User: The target is a DNA polymerase from Thermus, or possibly one domain of it, and the binder is a nanobody.

Target sequence: MATSLERDKEAVLQALAPYLQGRGVKLILYGSHARQEAGRGSDLDLALLGPKPLGELLPLLREALEEAPVLRRVDLVDLGEVDPAFRERVLREGVVWAEF

Starting nanobody: QVQLQESGGGLVQAGGSLRLSCAASGRTSSIVVMGWYRQAPGKEREFVATIIWIGEPFYADSVKGRFTISRDNAKNTVYLQMNSLKPEDTAVYYCAAYGLVPDEELLGYRLEEYWGQGTQVTVSS

Folding the sequences together gives this model.
Amino acid sequence: MATSLERDKEAVLQALAPYLQGRGVKLILYGSHARQEAGRGSDLDLALLGPKPLGELLPLLREALEEAPVLRRVDLVDLGEVDPAFRERVLREGVVWAEF
Amino acid sequence: QVQLQESGGGLVQAGGSLRLSCAASGRTSSIVVMGWYRQAPGKEREFVATIIWIGEPFYADSVKGRFTISRDNAKNTVYLQMNSLKPEDTAVYYCAAYGLVPDEELLGYRLEEYWGQGTQVTVSS
């Protein structure tokens, strides 16, 4: 049986794929889930890492996730637009879920 | 299973330039990020620059505009061009690489960290 995390991952991938397919963008799980410290109600912290910043695409991706059947609340960031310390933390602790 | 070898360190006068190299060997196909860190005596290791194999490089604020990281994919090598060097840049410079390994519990791949032995950069005033 698929876990709730497995179902949320699939929903995220289906929501993002139409916008990201073929762009070489990685989807990274980070935060409490990646550290295996998540409790009930923990947000799903997701990051994108591509060859260039996503720019205006990022709001569209966030909207797509709001409409997707994801059980957890999703927080999505673009590693191309964050400060270096935050990016390094995400890279060290994160788990790559997919590449588009 | 990834080995990193740095070269190019040395002694240089303030205002001068050096170019560091880091060659990766072993299971290099899993490497997705490479970068440079440095450690001055008595200080913690600090971030300098990273490059994602298909993305734009990222730099620490203290080196922006002076340092440039680049990559030669054919040689699995990254470079750090250091210009306008200051005595404060004196440190051992370490190459780091991050490769993908499976993480079945989290349904993906996590990054595993690999380090070189370091190369000394000394900037005299």
């Amino acid at each position: 049986m698929a876990t709730s995390l497995e179902r949320d991952k699939e929903a995220v991938l289906q929501a993002l794929a139409p916008y990201l397919q073929g762009r070489g963008v990685k989807l990274i799980l980070y935060g409490s889930h990646a550290r295996q410290e998540a409790g009930r109600g923990s947000d799903l912290d997701l990051a994108l890492l591509g060859p260039k910043p996503l720019g205006e695409l990022l709001p569209l991706l966030r909207e797509a996730l709001e409409e997707a059947p994801v059980l957890r609340r999703v927080d999505l960031v673009d590693l191309g637009e964050v400060d270096p310390a935050f990016r390094e933390r995400v890279l060290r602790e994160g788990v790559v879920w997919a590449e588009f | 299973q990834v080995q990193l070898q740095e070269s190019g360190g040395g002694l240089v006068q303030a205002g001068g330039s050096l170019r560091l190299s880091c060659a990766a060997s072993g299971r290099t196909s899993s490497i997705v990020v490479m970068g440079w860190y440095r450690q001055a005596p008595g200080k913690e290791r600090e971030f300098v620059a990273t490059i994602i194999w298909i993305g734009e490089p990222f730099y620490a604020d203290s080196v922006k505009g002076r340092f440039t990281i680049s990559r030669d994919n054919a040689k699995n090598t990254v470079y750090l061009q250091m210009n306008s060097l200051k005595p404060e840049d004196t440190a051992v410079y370490y190459c780091a690489a991050y490769g993908l390994v499976p993480d079945e519990e989290l349904l993906g791949y996590r990054l595993e960290e690999y380090w070189g032995q370091g190369t000394q950069v000394t900037v005299s005033s």

Where is the site?

Expert: It spans target strands around K26, L49 and V96, nearby loops, and helices carrying L5, A34 and L91. Numbering is sequential along each chain, not by an antibody scheme. All structures and outcomes here are computed, not measured, and real binding may differ. Each candidate is a swap in the parent, the best nanobody so far.

User: Does R110Q tend to improve or spoil binding?

Expert: It is predicted to spoil it badly. In the parent, R110 in CDR3 hydrogen-bonds to the backbone of target A34. The shorter, uncharged glutamine may be unable to replace it, though the candidate cannot be placed reliably enough to tell.

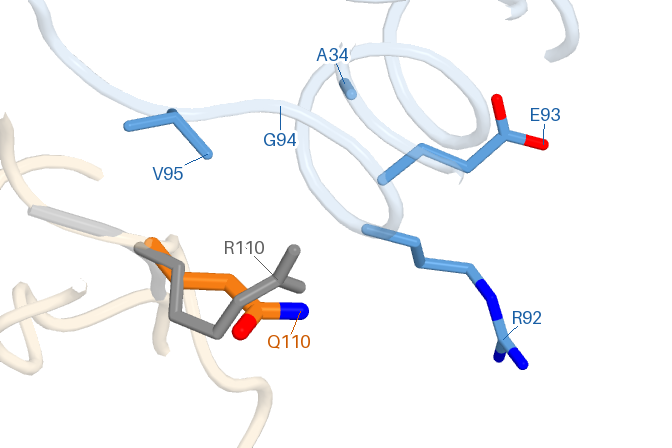
R110Q near target A34 and V95, with the old side chain gray, the new one orange and target residues blue. Throughout, dashed lines are the polar contacts of just the one model drawn; the discussion ignores those that don't recur across predictions.

User: Would F58Y bind less well than the parent?

Expert: No, about as well, by prediction. F58 in CDR2 rests against target G80 and R87, whereas tyrosine only grazes R87. The added hydroxyl brings no evident benefit, so phenylalanine stays.

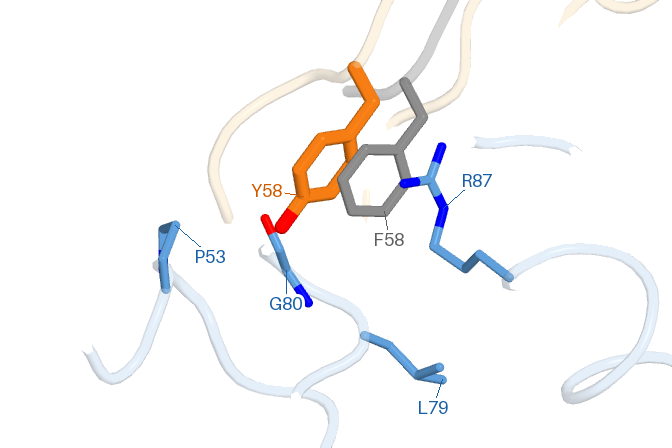
F58Y beside target G80 and R87.

User: Does L111H show enhanced affinity?

Expert: No, predicted affinity is diminished. L111 in CDR3 makes a hydrophobic contact with target L91, and with histidine the binding arrangement becomes uncertain. A polar ring probably suits that greasy surface less well.

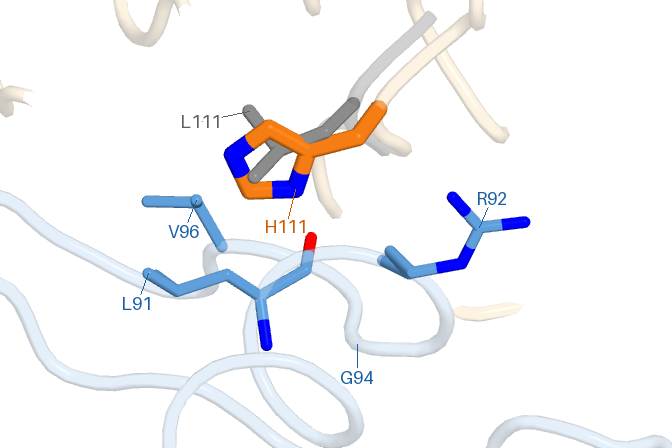
L111H with target L91, G94 and V96.

User: How does L107P stack up against the parent?

Expert: Far behind it in the predictions. L107 in CDR3 nestles against target L5, E6 and K9, and its backbone hydrogen-bonds to K9. Proline leaves no dependable placement, plausibly because it both shortens the side chain and constrains the backbone.

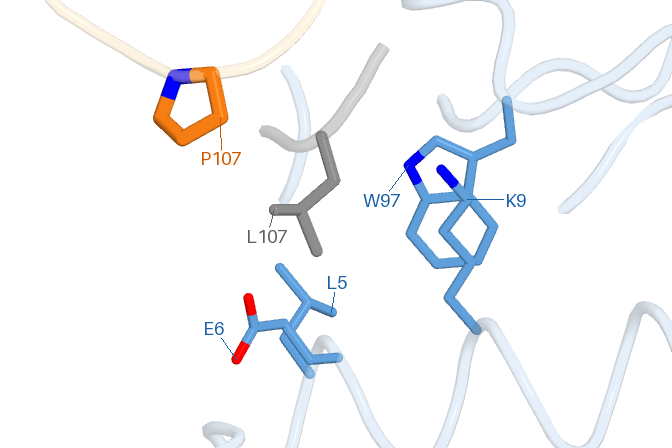
L107P laid onto the parent's pose, near target L5, E6 and K9.

User: What would you expect from L106E?

Expert: Expect much weaker binding. L106 in CDR3 lies against target A34, Q36 and V95, with a backbone hydrogen bond to target W97. The candidate has no convincing docked structure, perhaps because burying a charge in place of leucine is costly.

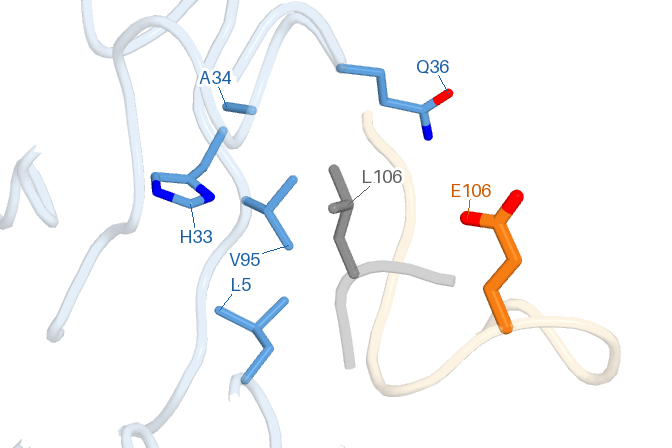
L106E laid onto the parent's pose, near target A34, Q36 and V95.

User: Is Y109N likely to help or harm binding?

Expert: It is predicted to help, and this candidate becomes the parent. Either residue at this CDR3 position makes a backbone-to-backbone hydrogen bond with target V96. The gains lie elsewhere: binder Y98 hydrogen-bonds to target E88, binder L111 pairs backbones with target G94, and binder E113 meets target R92. Asparagine may let the loop settle more closely along the target.

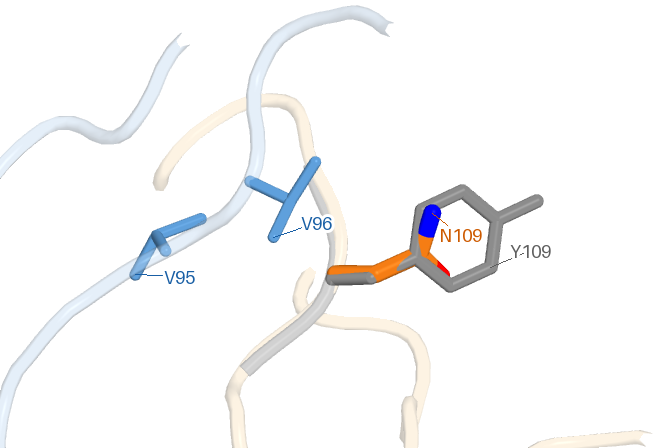
Y109N beside target V95 and V96.

User: Would F58Y bind less well than this new parent?

Expert: Yes, it is predicted to bind less well. Both rings lie against target G80 and R87, so the contacts do not explain the drop. A swap that looks neutral in one background can carry a cost in another.

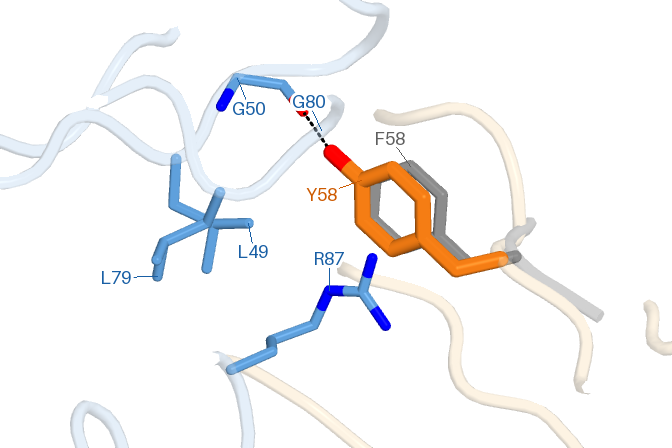
F58Y with target L79, G80 and R87.

User: Does I52W enhance affinity over the parent?

Expert: No, computed affinity falls sharply. I52 in CDR2 touches target L49, and tryptophan reaches target L91 as well. However, binder F58 loses target G80, and binder Y98 loses both its bond to target E88 and its contact with L91. The large ring seems to crowd its neighbours.

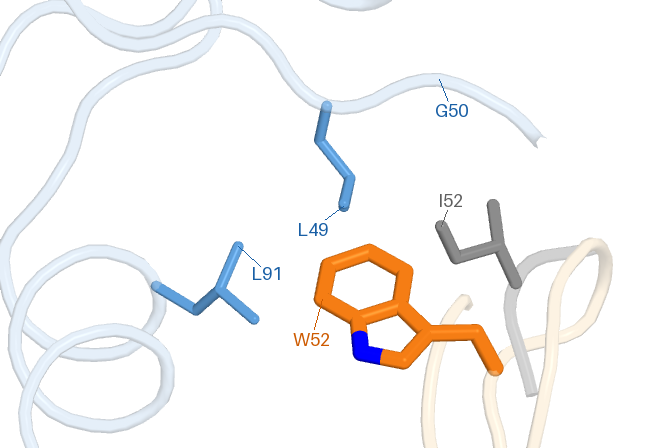
I52W near target L49, G50 and L91.

User: How does L107I compare with the parent?

Expert: It falls far behind in modelled binding. Leucine's fit against target L5, E6 and K9 gives way to an uncertain placement. Isoleucine is similarly hydrophobic but branches nearer the backbone, so together with proline it suggests that leucine's shape matters here.

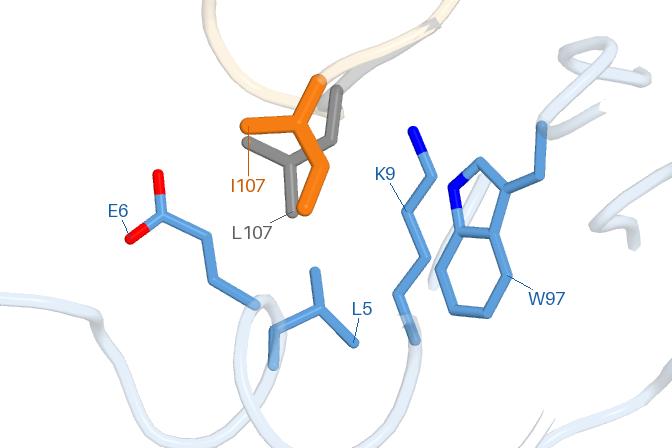
L107I beside target L5, E6, K9 and W97.

User: What should I expect if L100E is applied?

Expert: Expect much stronger binding, and the swap is carried forward. L100 in CDR3 rests on target V96. Glutamate keeps that contact and adds a salt bridge to target K26. It probably suits this spot because its carbon stem can cover the valine while its charged tip meets the lysine.

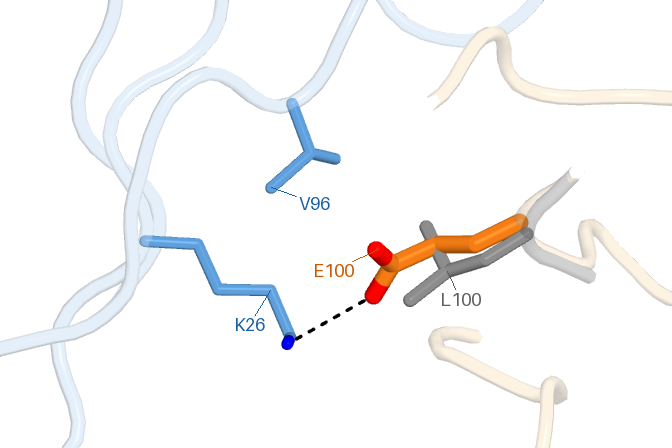
L100E with target K26 and V96.

User: Does G55W tend to improve binding or spoil it?

Expert: It spoils predicted binding severely. G55 in CDR2 only brushes target P51. Tryptophan spreads over target L49, G50, P51, L79 and G80 and hydrogen-bonds to the G50 backbone, but binder E56 loses its backbone bond with target P51. The loop may need glycine's flexibility or small size more than the extra contact.

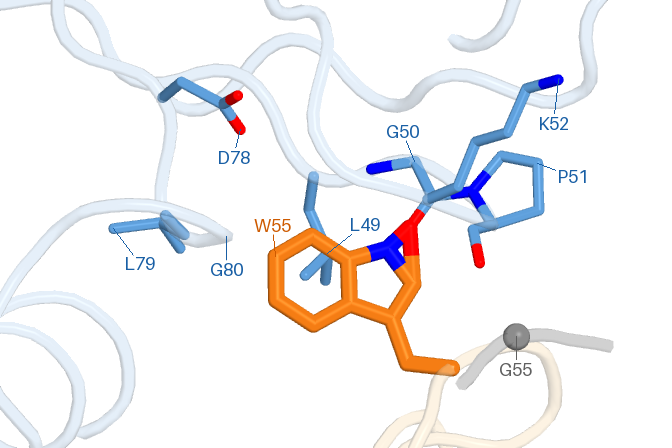
G55W near target L49, G50, P51, L79 and G80.

User: Would E100I bind less well than the parent?

Expert: Yes, far less well, as modelled. Isoleucine cannot form glutamate's salt bridge to target K26, and no trustworthy complex emerges. With leucine also trailing glutamate, hydrophobic contact with target V96 appears to be only part of what this position needs.

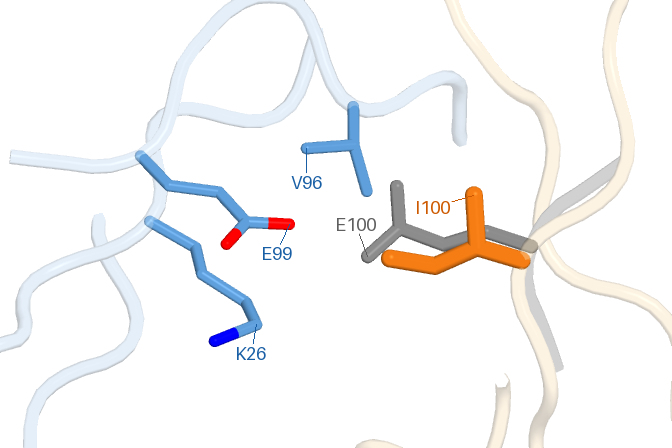
E100I near target K26, V96 and E99.

User: Does I52T show enhanced affinity?

Expert: Yes, predicted affinity is enhanced, making this the parent. Threonine keeps the contact with target L49, while binder W53 gains contact with target K26 and L49. Binder E56 trades its backbone bond with target P51 for packing, and binder F58 and L106 lose target G80 and A34, respectively. Given the tryptophan result, a smaller residue at 52 may leave its neighbours room to settle.

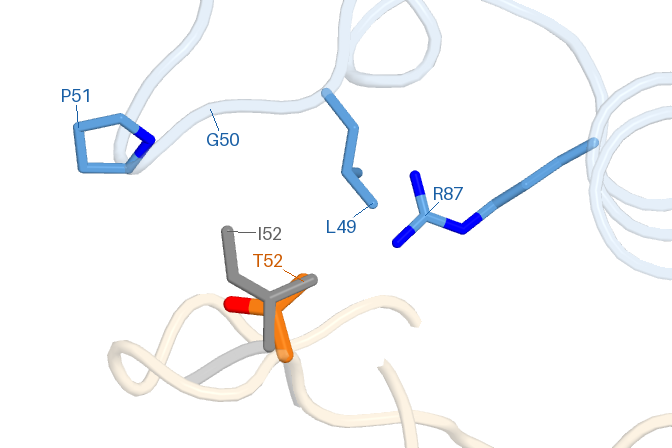
I52T with target L49, P51 and R87.

User: Where does L111F stand against the parent?

Expert: Far behind on computed binding. Binder L111 now sits against target L91, G94 and V96 and pairs backbones with G94. Phenylalanine keeps the packing and reaches target I28, but loses the backbone bond. Among other shifts, binder T52 leaves target L49 and binder Y98 leaves target R92. As with histidine, a ring seems a poor fit.

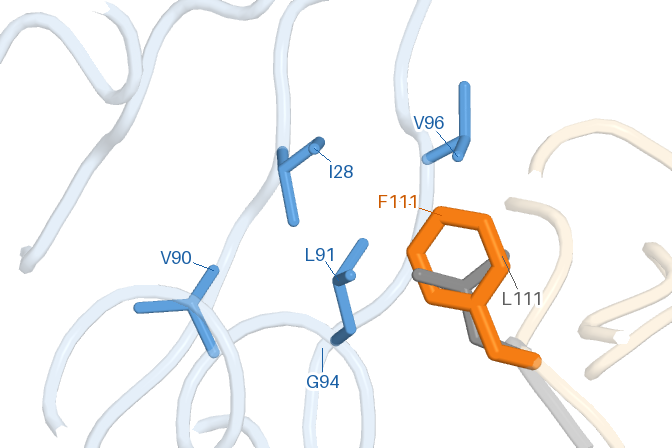
L111F among target I28, L91, G94 and V96.

User: What would you expect with N109I?

Expert: Expect much weaker binding. The backbone bond to target V96 survives, but the nanobody shifts. Its CDR3 gains contact with target H33, A34 and V95, while binder V32, V33 and T52 lose target K26, L91 and L49, respectively. Asparagine may favor a loop shape that isoleucine and tyrosine adopt less easily.

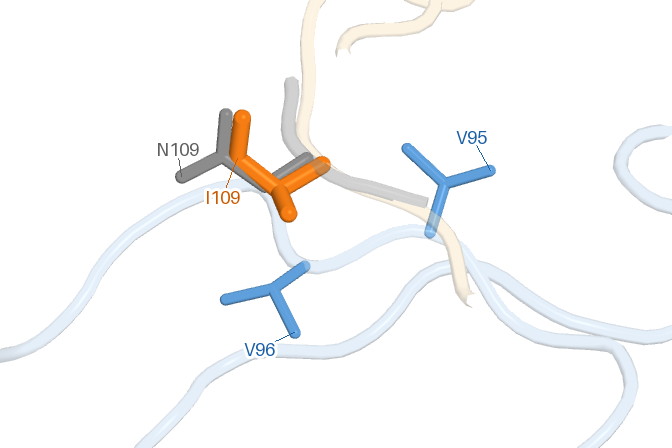
N109I beside target V95 and V96.

User: Is E113W likely to improve or spoil binding?

Expert: It is expected to spoil it greatly. E113 in CDR3 forms a salt bridge with target R92 in the parent. Tryptophan removes the charge and adds bulk, either of which could explain why the candidate's position on the target is unresolved.

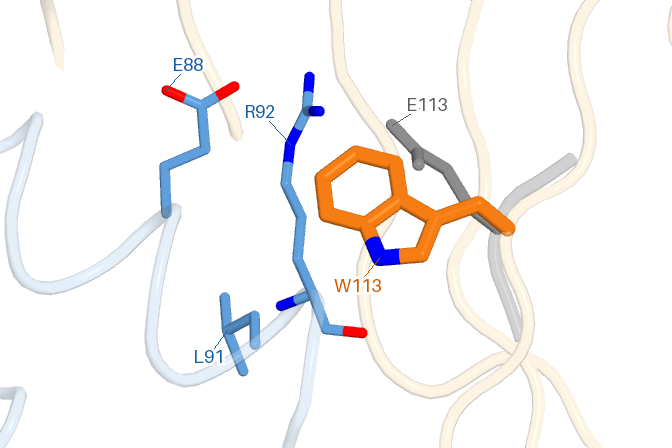
E113W near target E88, L91 and R92.

User: Would F58D bind less well?

Expert: Yes, the prediction is weaker binding. Binder F58 now lies against target P84 and R87. Aspartate keeps R87 and forms a salt bridge with it, but gives up P84. Binder T52 also loses target L49, and binder Y98 its bond to target E88, although binder L106 regains target A34. The charge pair apparently cannot replace the ring's broad surface.

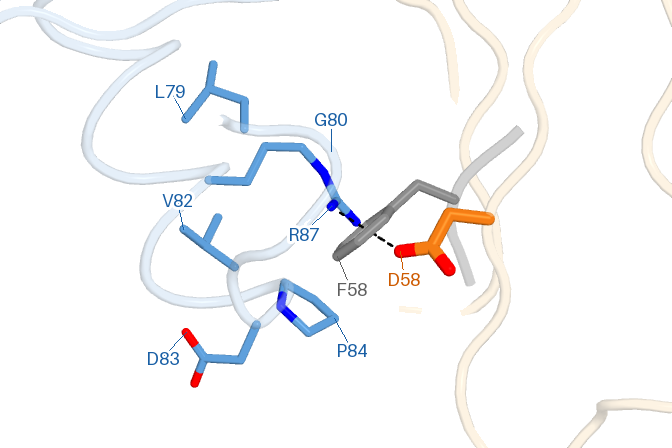
F58D with target G80, P84 and R87.

User: Does V32Q raise affinity over the parent?

Expert: No, modelled affinity is greatly diminished. V32 in CDR1 leans on target K26, and glutamine adds a hydrogen bond to it. Binder R110 also gains bonds to the backbones of target A34 and E93. Yet binder V33 loses target L91, and binder Y98 loses target E88 and R92, suggesting that the grip on that helix matters more.

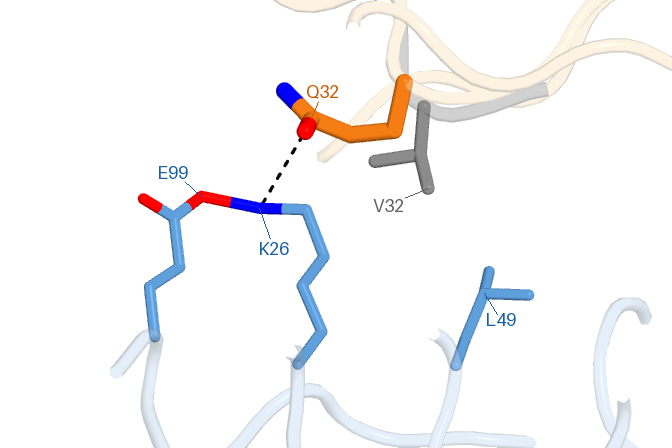
V32Q near target K26, L49 and E99.

User: Which design comes out best overall?

Expert: The one carrying Y109N, L100E and I52T. It is predicted to bind far better than the starting nanobody, with a confidently modelled interface.

Its sequence: QVQLQESGGGLVQAGGSLRLSCAASGRTSSIVVMGWYRQAPGKEREFVATITWIGEPFYADSVKGRFTISRDNAKNTVYLQMNSLKPEDTAVYYCAAYGEVPDEELLGNRLEEYWGQGTQVTVSS

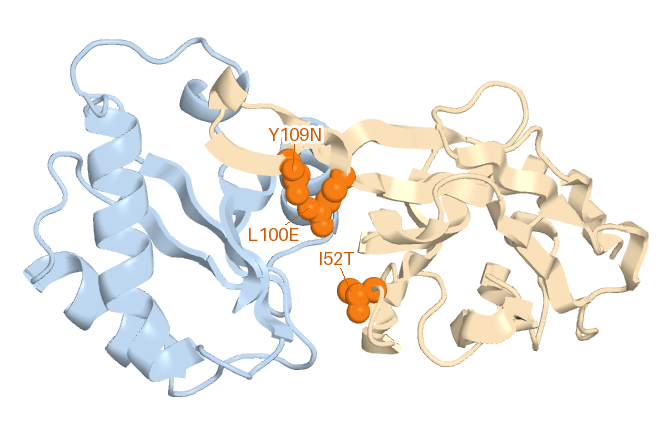
The whole final complex, with the target pale blue, the binder pale orange and the side chains changed by I52T, L100E and Y109N as orange spheres.

User: What does this target want from a binder?

Expert: The predictions favor a CDR3 that combines charge pairs, backbone bonds and closely fitted leucines. Binder E100 and E113 pair with target K26 and R92, while binder N109 and L111 bond to the backbones of target V96 and G94. Leucine is preferred over every alternative tried at binder 106, 107 and 111, against target V95, L5 and L91, respectively. Arginine is favored over glutamine at 110, at least in the starting design.

Elsewhere in the binder, they favor valine at 32, a small threonine at 52, glycine at 55 and a plain phenyl ring at 58 against target P84 and R87. They disfavor tryptophan at 52 or 55, rings at 111, a negative charge at 106, and hydrophobic residues at 100, 109 or 113. Above all, they discourage adding a local contact at the expense of the hold on the target helix bearing E88, L91 and R92.